The target was a bacterial mRNA interferase.

Target sequence: MLTLNHGEVWLANLNPGRGTEPGKTRPVLIVQSQALLDAGHPSTLVLPLTTKLIEDAEPLRLRLPAQDQLEQVSDVLVDQLRAVDNRRLIGQALATCDAEFMRRVYAALCEVMDVPNVA

Starting minibinder sequence: SEERARLLAELRATHATFIRYASRHVDLKEILADREGEETEETRQIREEADRLLAAKPELRERMAEIRRRLAA

Computed backbone of the complex, before any changes:
């Protein structure tokens, strides 16, 4: 049984890719509510990461520094939000993003989804 | 009120412009990354457009922030 937490980065099997959607096995950032994760919900909302960096790409991309077991600087692909079956998540958490970074993620998601940011 | 409605419409329009510019900027930067090292008239024009879009983003953010301050007053 996997223990998944909001704000963790996990390796995920996203094969096959489709169109502009990133495929491959790559890191993803978990953005699903902790309550759904604790309930054992069988799928998880994630944002994929890429090491093909684009400077100044806010709000579509957010720069995540290398940290913990995430060994390379990455961009979080805010415009690639997707659900993945939990069986696609591999191993254990590579990193845990801090609260400040997650607030930036929430603001960017709200901006690209036309949702007012109440935080 | 009519003033509040006009401010909300301007905020929505400014936000739409901002998102459109951010999206186009990323698209152009991806094209340039795929054509790294290519120095043609086409890639020069793409870089110039990307620079213009990037330069406009802070002004659009400030305009949105100003409209939000007026709505909160």
């Amino acid at each position: 049984m996997l223990t998944l937490n909001h704000g963790e980065v996990w390796l995920a099997n996203l094969n096959p890719g489709r169109g502009t959607e990133p495929g491959k096995t790559r890191p993803v950032l978990i953005v699903q509510s902790q309550a759904l994760l604790d309930a054992g919900h069988p799928s998880t909302l994630v944002l994929p990461l890429t090491t093909k960096l684009i400077e100044d790409a806010e709000p579509l991309r957010l720069r995540l520094p290398a940290q913990d077991q995430l060994e390379q600087v990455s961009d979080v692909l805010v415009d690639q939000l997707r659900a993945v079956d939990n069986r696609r998540l591999i191993g254990q958490a590579l990193a845990t993003c801090d609260a400040e970074f997650m607030r930036r993620v929430y603001a960017a998601l709200c901006e690209v989804m036309d949702v007012p940011n109440v935080a | 009120s009519e003033e509040r409605a006009r401010l909300l419409a301007e905020l929505r329009a400014t936000h739409a412009t901002f998102i459109r510019y951010a999206s186009r900027h990323v698209d152009l930067k991806e094209i340039l990354a795929d054509r790294e090292g290519e120095e043609t008239e086409e890639t020069r024009q793409i870089r110039e457009e990307a620079d213009r879009l990037l330069a406009a983003k802070p002004e659009l953010r400030e305009r949105m922030a100003e409209i939000r301050r007026r709505l909160a007053a």

All structures and binding outcomes described here were computed rather than measured.

The first round introduced H25->Y in the binder's first helix, where the histidine had packed against target D56. The variant's predicted grip on the target tightened, and it became the template, the design on which subsequent mutations were made. Y25 kept the D56 contact and added a hydrogen bond to the backbone of target E55. Either that bond or the larger ring could have accounted for the gain.

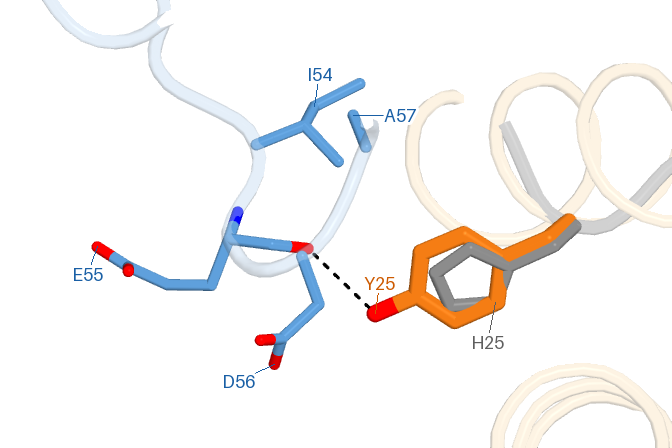
H25->Y beside target I54, E55, D56 and A57, with the old side chain in gray, the new one in orange and target residues in blue. These views use one predicted model apiece and draw its polar contacts as dashes; the discussion ignores those that don't recur across predictions.

Round two tested R68->I in the second helix, at an arginine with no persistent target contact. Modelled binding held steady, and the template was retained. The isoleucine only grazed target N117, apparently too little to matter.

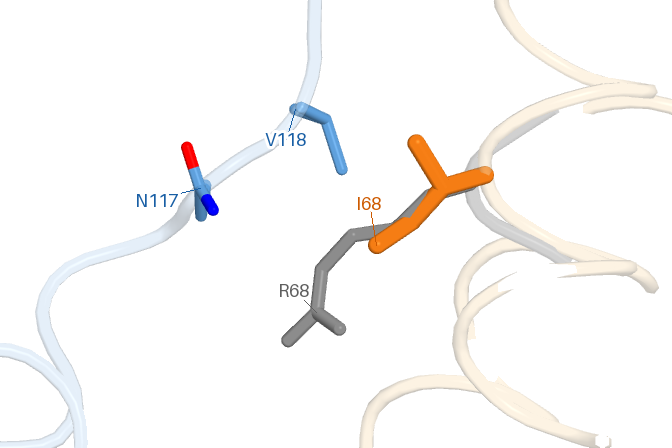
R68->I near target N117 and V118.

Round three combined V26->W + L54->N + R68->K. Binder V26 had packed against target A57 and L60, and binder L54 against target D56, while R68 had no stable partner. The variant showed a large predicted loss in affinity relative to the template. It could not be placed on the target with confidence, so no new contacts could be assigned. Crowding by the tryptophan was plausible, but could not be separated from the other mutations.

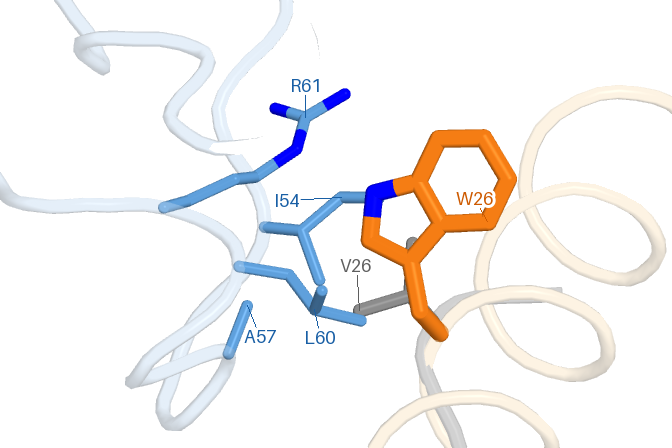
V26->W with target I54, A57, L60 and R61.

In round four, K57->M replaced a second-helix lysine that hydrogen-bonded to the backbone of target D56 and E58. In terms of predicted binding, this was a step backward. The methionine made only glancing contact with those residues. Although similar in length, it lacked the charged amino group, which probably anchored the lysine to this acidic loop.

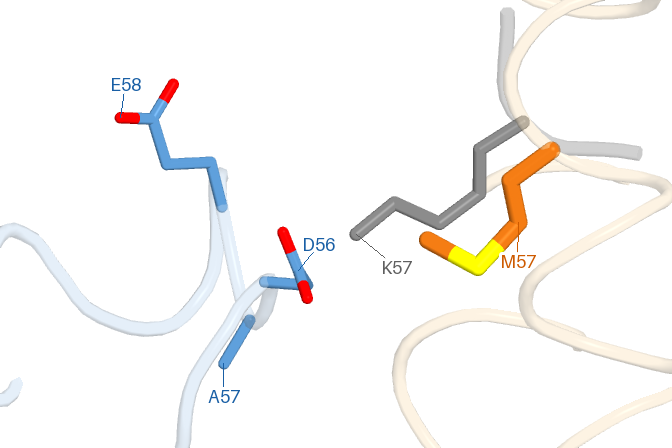
K57->M beside target D56, A57 and E58.

Round five examined L54->E, at the binder leucine resting against target D56. Computed binding was greatly diminished. The glutamate brought a negative charge close to that aspartate, making repulsion the likely cause. Binder Y25 also lost its packing on D56, and the hydrogen bond from binder H15 moved from the backbone of target E111 to its side chain.

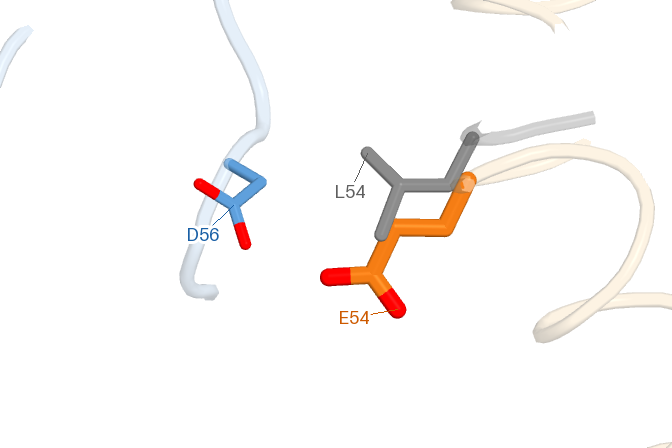
L54->E next to target D56.

Round six made Y25->F, removing the hydroxyl from the tyrosine that packed on target D56 and bonded to the E55 backbone. The predicted grip neither tightened nor loosened, and Y25 stayed in the template. Phenylalanine preserved the packing without the hydrogen bond, suggesting that the first round's gain owed more to the ring than to the hydroxyl.

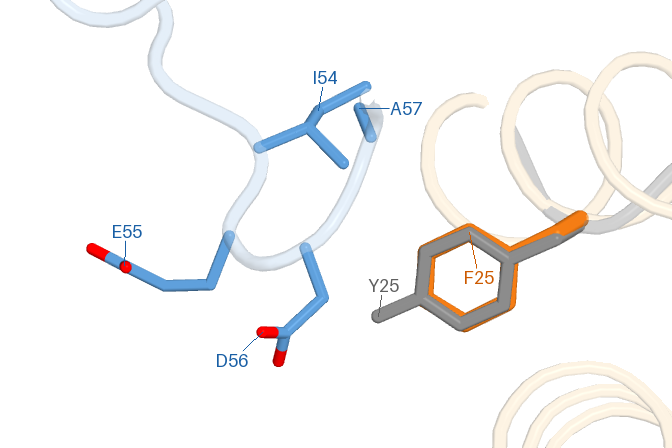
Y25->F with target I54, E55, D56 and A57.

Round seven tried S23->Q + L54->K + K57->M. In the template, S23 brushed target L60, L54 packed on target D56, and K57 bonded to the backbone of target D56 and E58. Modelled binding dropped sharply. Binder Q23 and A22 packed on target L60, binder H15 packed on target D114, and K54 added a salt bridge to target D56, but M57 only skimmed target E58. The missing K57 bonds probably contributed, as in round four, although the contacts did not explain why this loss was larger.

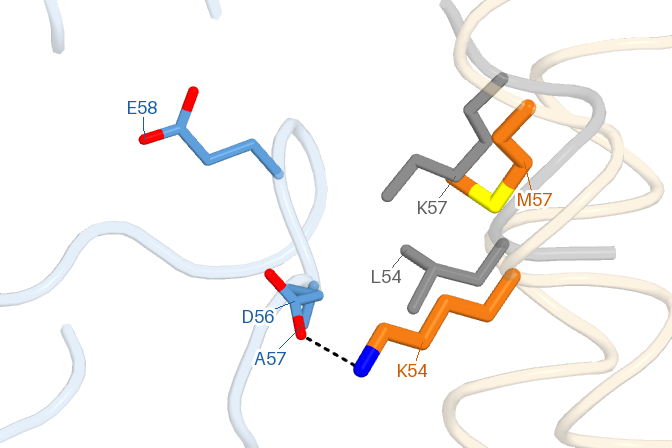
K57->M and L54->K beside target D56, A57 and E58.

Round eight introduced H15->F in the first helix. The histidine had packed on target E111 and hydrogen-bonded both to its backbone and to target D114. The variant was predicted to lose affinity relative to the template. F15 lay against both acidic residues but could bond to neither, suggesting that nonpolar packing was a poor substitute for a hydrogen-bonding group here.

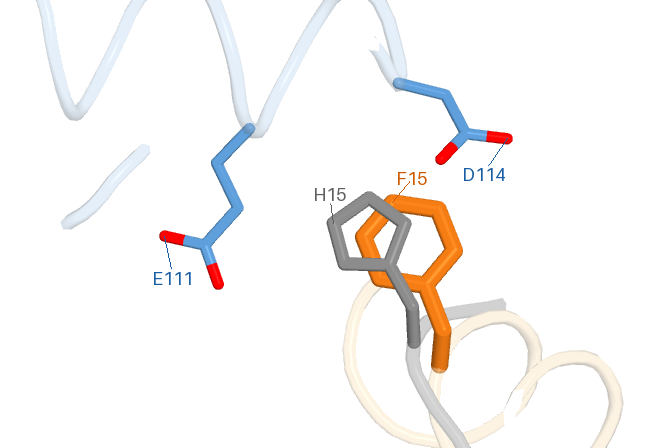
H15->F with target E111 and D114.

In round nine, I19->T altered an isoleucine one helical turn further along, which packed against target E111. For predicted binding, this was a large step backward. The threonine held no lasting contact, and new packing of binder H15 on target D114 did not compensate. The shorter, more polar side chain probably left a gap where the isoleucine had met the target.

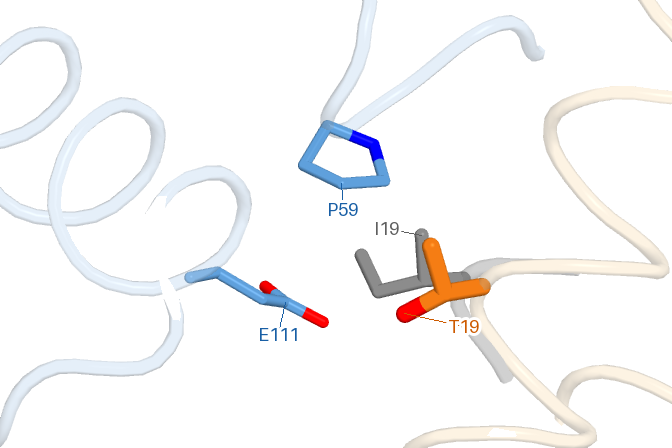
I19->T near target P59 and E111.

Round ten examined H15->N, again replacing the histidine that engaged target E111 and D114. Computed binding was enhanced, and the variant became the template. N15 retained the packing on E111 and the bond to its backbone, but gave up the bond to D114. Binder I19 now also packed on target P59 and V112. The smaller amide may have let the helix settle closer while preserving the backbone bond that phenylalanine could not make.

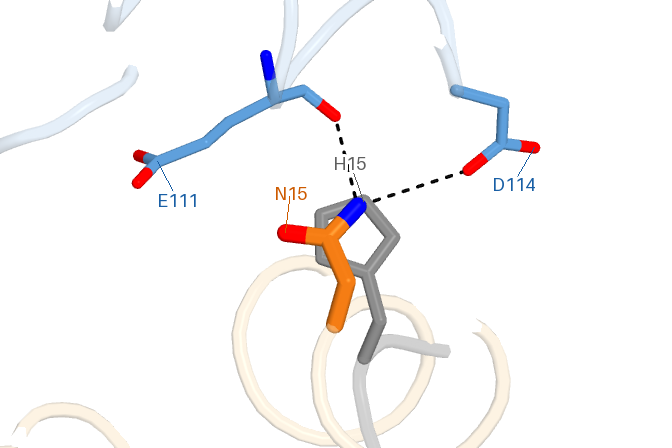
H15->N with target E111 and D114.

Round eleven combined I19->T + A22->V + K57->Y. Binder I19 had packed on target P59, E111 and V112, A22 had lightly touched target E58, P59 and L60, and K57 had bonded to the backbone of target D56 and E58. The predicted grip loosened. V22 packed on target A57, P59 and L60, and binder R12 reached target D114, but T19 made only faint contact. Y57 packed on D56 and kept that backbone bond while losing the one to E58.

The binder also lost the Y25 bond to target E55, the V26 packing on target L60, and the salt bridge from its own R61 to target E111. Earlier rounds made positions 19 and 57 likely contributors, leaving the effect of V22 unresolved.

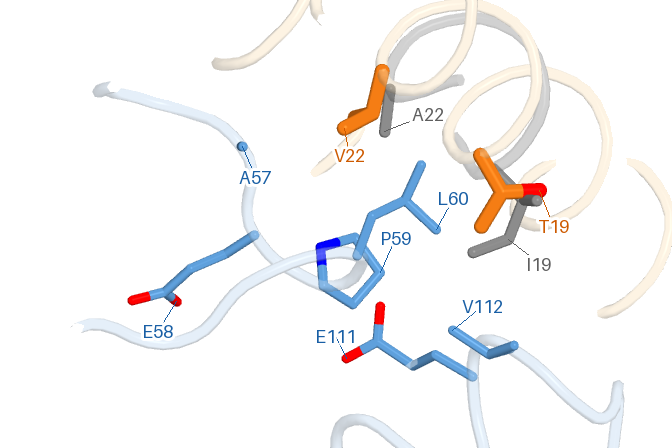
A22->V and I19->T with target A57, E58, P59, L60, E111 and V112.

Round twelve tried A16->S, at a first-helix alanine with no regular target contact. Modelled binding remained level, and the template was unchanged. The serine likewise found no partner, consistent with a position outside the interface.

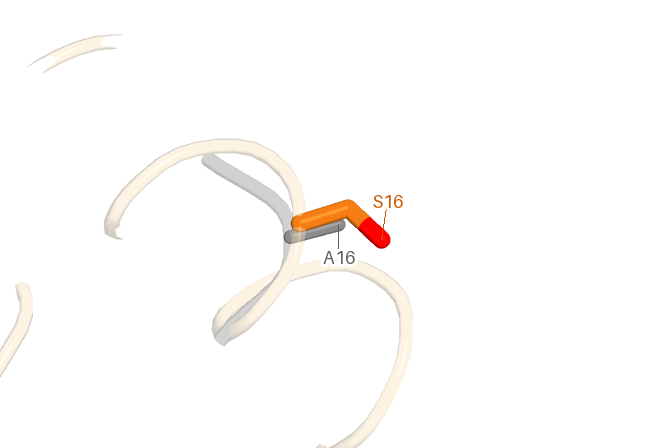
A16->S, with no target residue close enough to be drawn.

Round thirteen introduced F18->Y + E30->K + R68->K. Binder F18 had packed on target P59, E30 had packed on target I54 and formed a salt bridge with target R61, and R68 now lay at the fringe of target E111, N117 and V118. The variant showed a predicted gain in affinity, and all three mutations entered the template.

Y18 and K30 preserved the packing of their predecessors, although K30 traded the salt bridge for a like charge near target R61. K68 packed on target P116 and bonded to its backbone. In addition, binder L8 packed on target N117, and L11 on both P116 and N117. Better engagement of the target's C-terminal tail may have outweighed the unfavorable charge, but no single mutation could be credited.

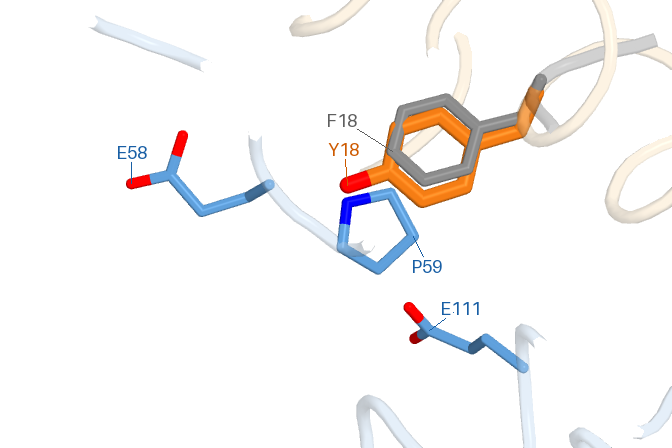
F18->Y with target E58, P59 and E111.

In round fourteen, V26->I lengthened the valine that packed on target A57 and L60. In terms of predicted binding, this was neither a gain nor a loss, and V26 was kept. Isoleucine met the same residues, so the site appeared to accommodate the extra carbon without benefiting from it.

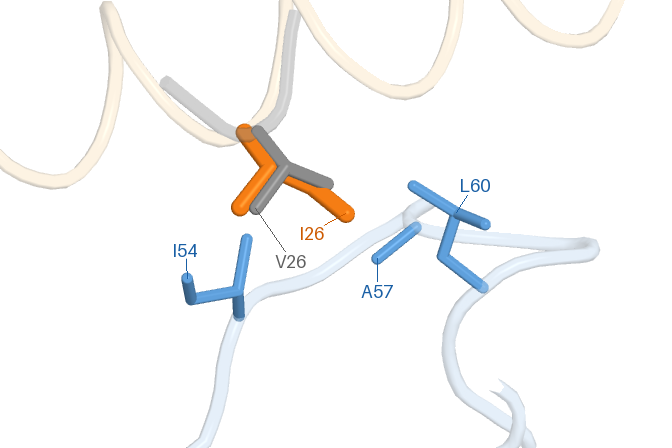
V26->I with target I54, A57 and L60.

Round fifteen examined L11->F + Y18->M + K57->N. Binder L11 had packed on target P116 and N117, Y18 had rested on target P59, and K57 had bonded to the backbone of target D56 and E58. Computed binding was diminished. F11 shifted to target D114, V115 and P116, M18 packed on target P59 and E111, and N57 lost stable contact with the target.

Binder A22 and L71 gained packing on target L60 and V118, respectively, while L8 parted from target N117, N15 from P116 and V26 from A57. The result again fitted a need for the long, charged K57, although the rearrangement around the tail could also have contributed.

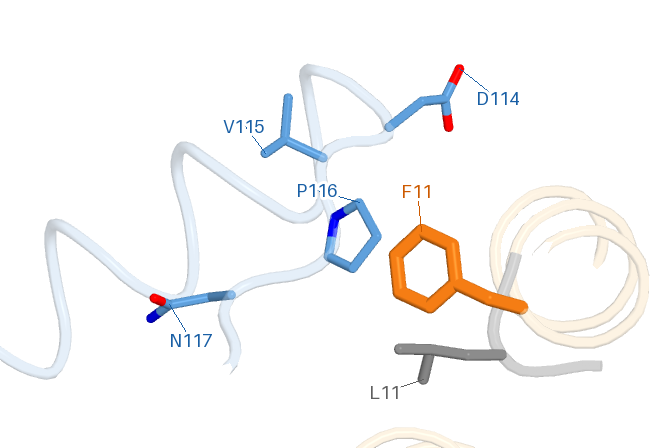
L11->F with target D114, V115, P116 and N117.

Round sixteen made L54->K alone, at the binder leucine packed on target D56. The predicted grip was essentially unchanged, and the template kept its leucine. K54 preserved the packing and added a salt bridge to D56, while binder Y25 gained contact with target A57. The cost of removing water from the charged groups may have offset their attraction. Together with round five, this suggested that the position tolerated positive but not negative charge.

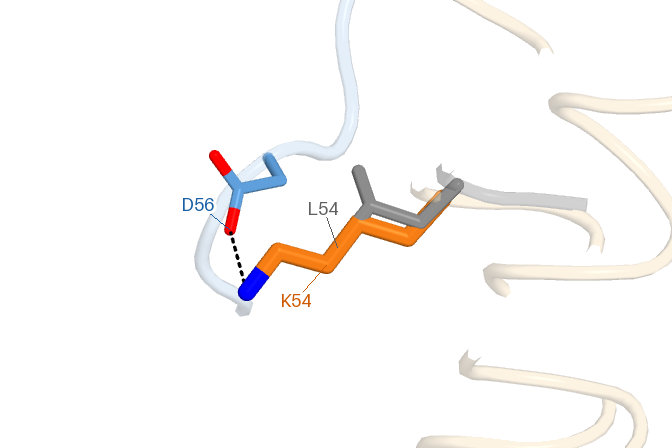
L54->K next to target D56.

Round seventeen tried N15->S + Y25->R + V26->Y. Binder N15 had bonded to the backbone of target E111 and packed on E111 and P116. Y25 had bonded to the backbone of target E55 and packed on D56, and V26 had packed on target A57 and L60. Modelled binding fell steeply. R25 bonded to the E55 and D56 backbone but lost the ring's packing, while Y26 spread across target I54, A57, L60 and R61, hydrogen-bonding to the last.

S15 had no enduring contact, and binder L8 and L11 lost their hold on the target's tail. Serine may have been too short to reach the E111 backbone, and the bulky Y26 may have displaced the helix, but these effects were not isolated.

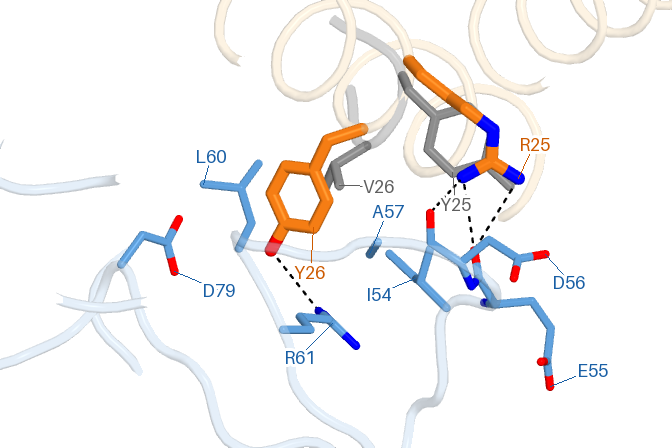
V26->Y and Y25->R with target I54, E55, D56, A57, L60, R61 and D79.

The best design overall was the template from round thirteen, carrying H15->N + F18->Y + H25->Y + E30->K + R68->K. Its interface was modelled with confidence, and it was predicted to bind far better than the starting design.

Final minibinder sequence: SEERARLLAELRATNATYIRYASRYVDLKKILADREGEETEETRQIREEADRLLAAKPELRERMAEIKRRLAA

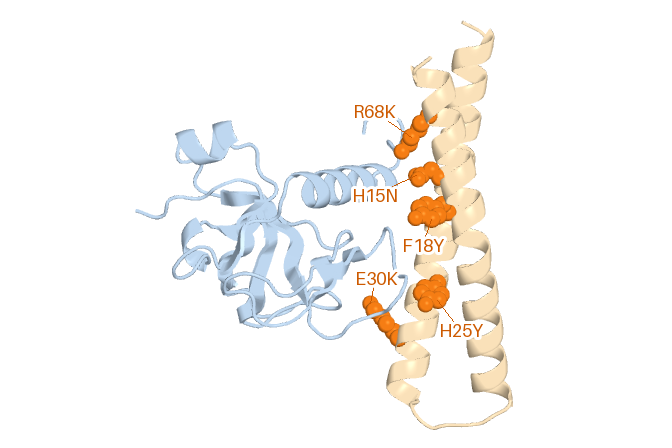
The final complex, with the target in pale blue, the binder in pale orange and the side chains that differ from the start as orange spheres.

Taken together, the predictions favored a binder that spanned the target's I54 to L60 loop and its E111 to N117 segment. Against the loop, they favored a six-membered aromatic ring at binder position 25, packed on target D56, and a lysine at position 57, bonded to the backbone of target D56 and E58. Valine or isoleucine suited position 26 against target A57 and L60, and leucine or lysine suited position 54. Binder Y18 on target P59, and K29 and K30 on target I54, completed this side of the interface, although none was tested alone.

Against the second segment, the predictions favored a compact hydrogen-bond donor at position 15, with asparagine reaching the backbone of target E111, and the hydrophobic bulk of I19 against target P59, E111 and V112. Binder L8, L11 and K68 extended the interface over target P116 and N117, while position 16 appeared to contribute little.

The predictions disfavored an acidic residue at position 54, phenylalanine at 15, threonine at 19 and every tested replacement of K57. Large aromatics at position 26 also fared poorly, though only in combination with other mutations. Added salt bridges or hydrogen bonds did not reliably improve predicted affinity, which appeared to depend more on close packing and on preserving the bonds that binder positions 15 and 57 made to the target backbone.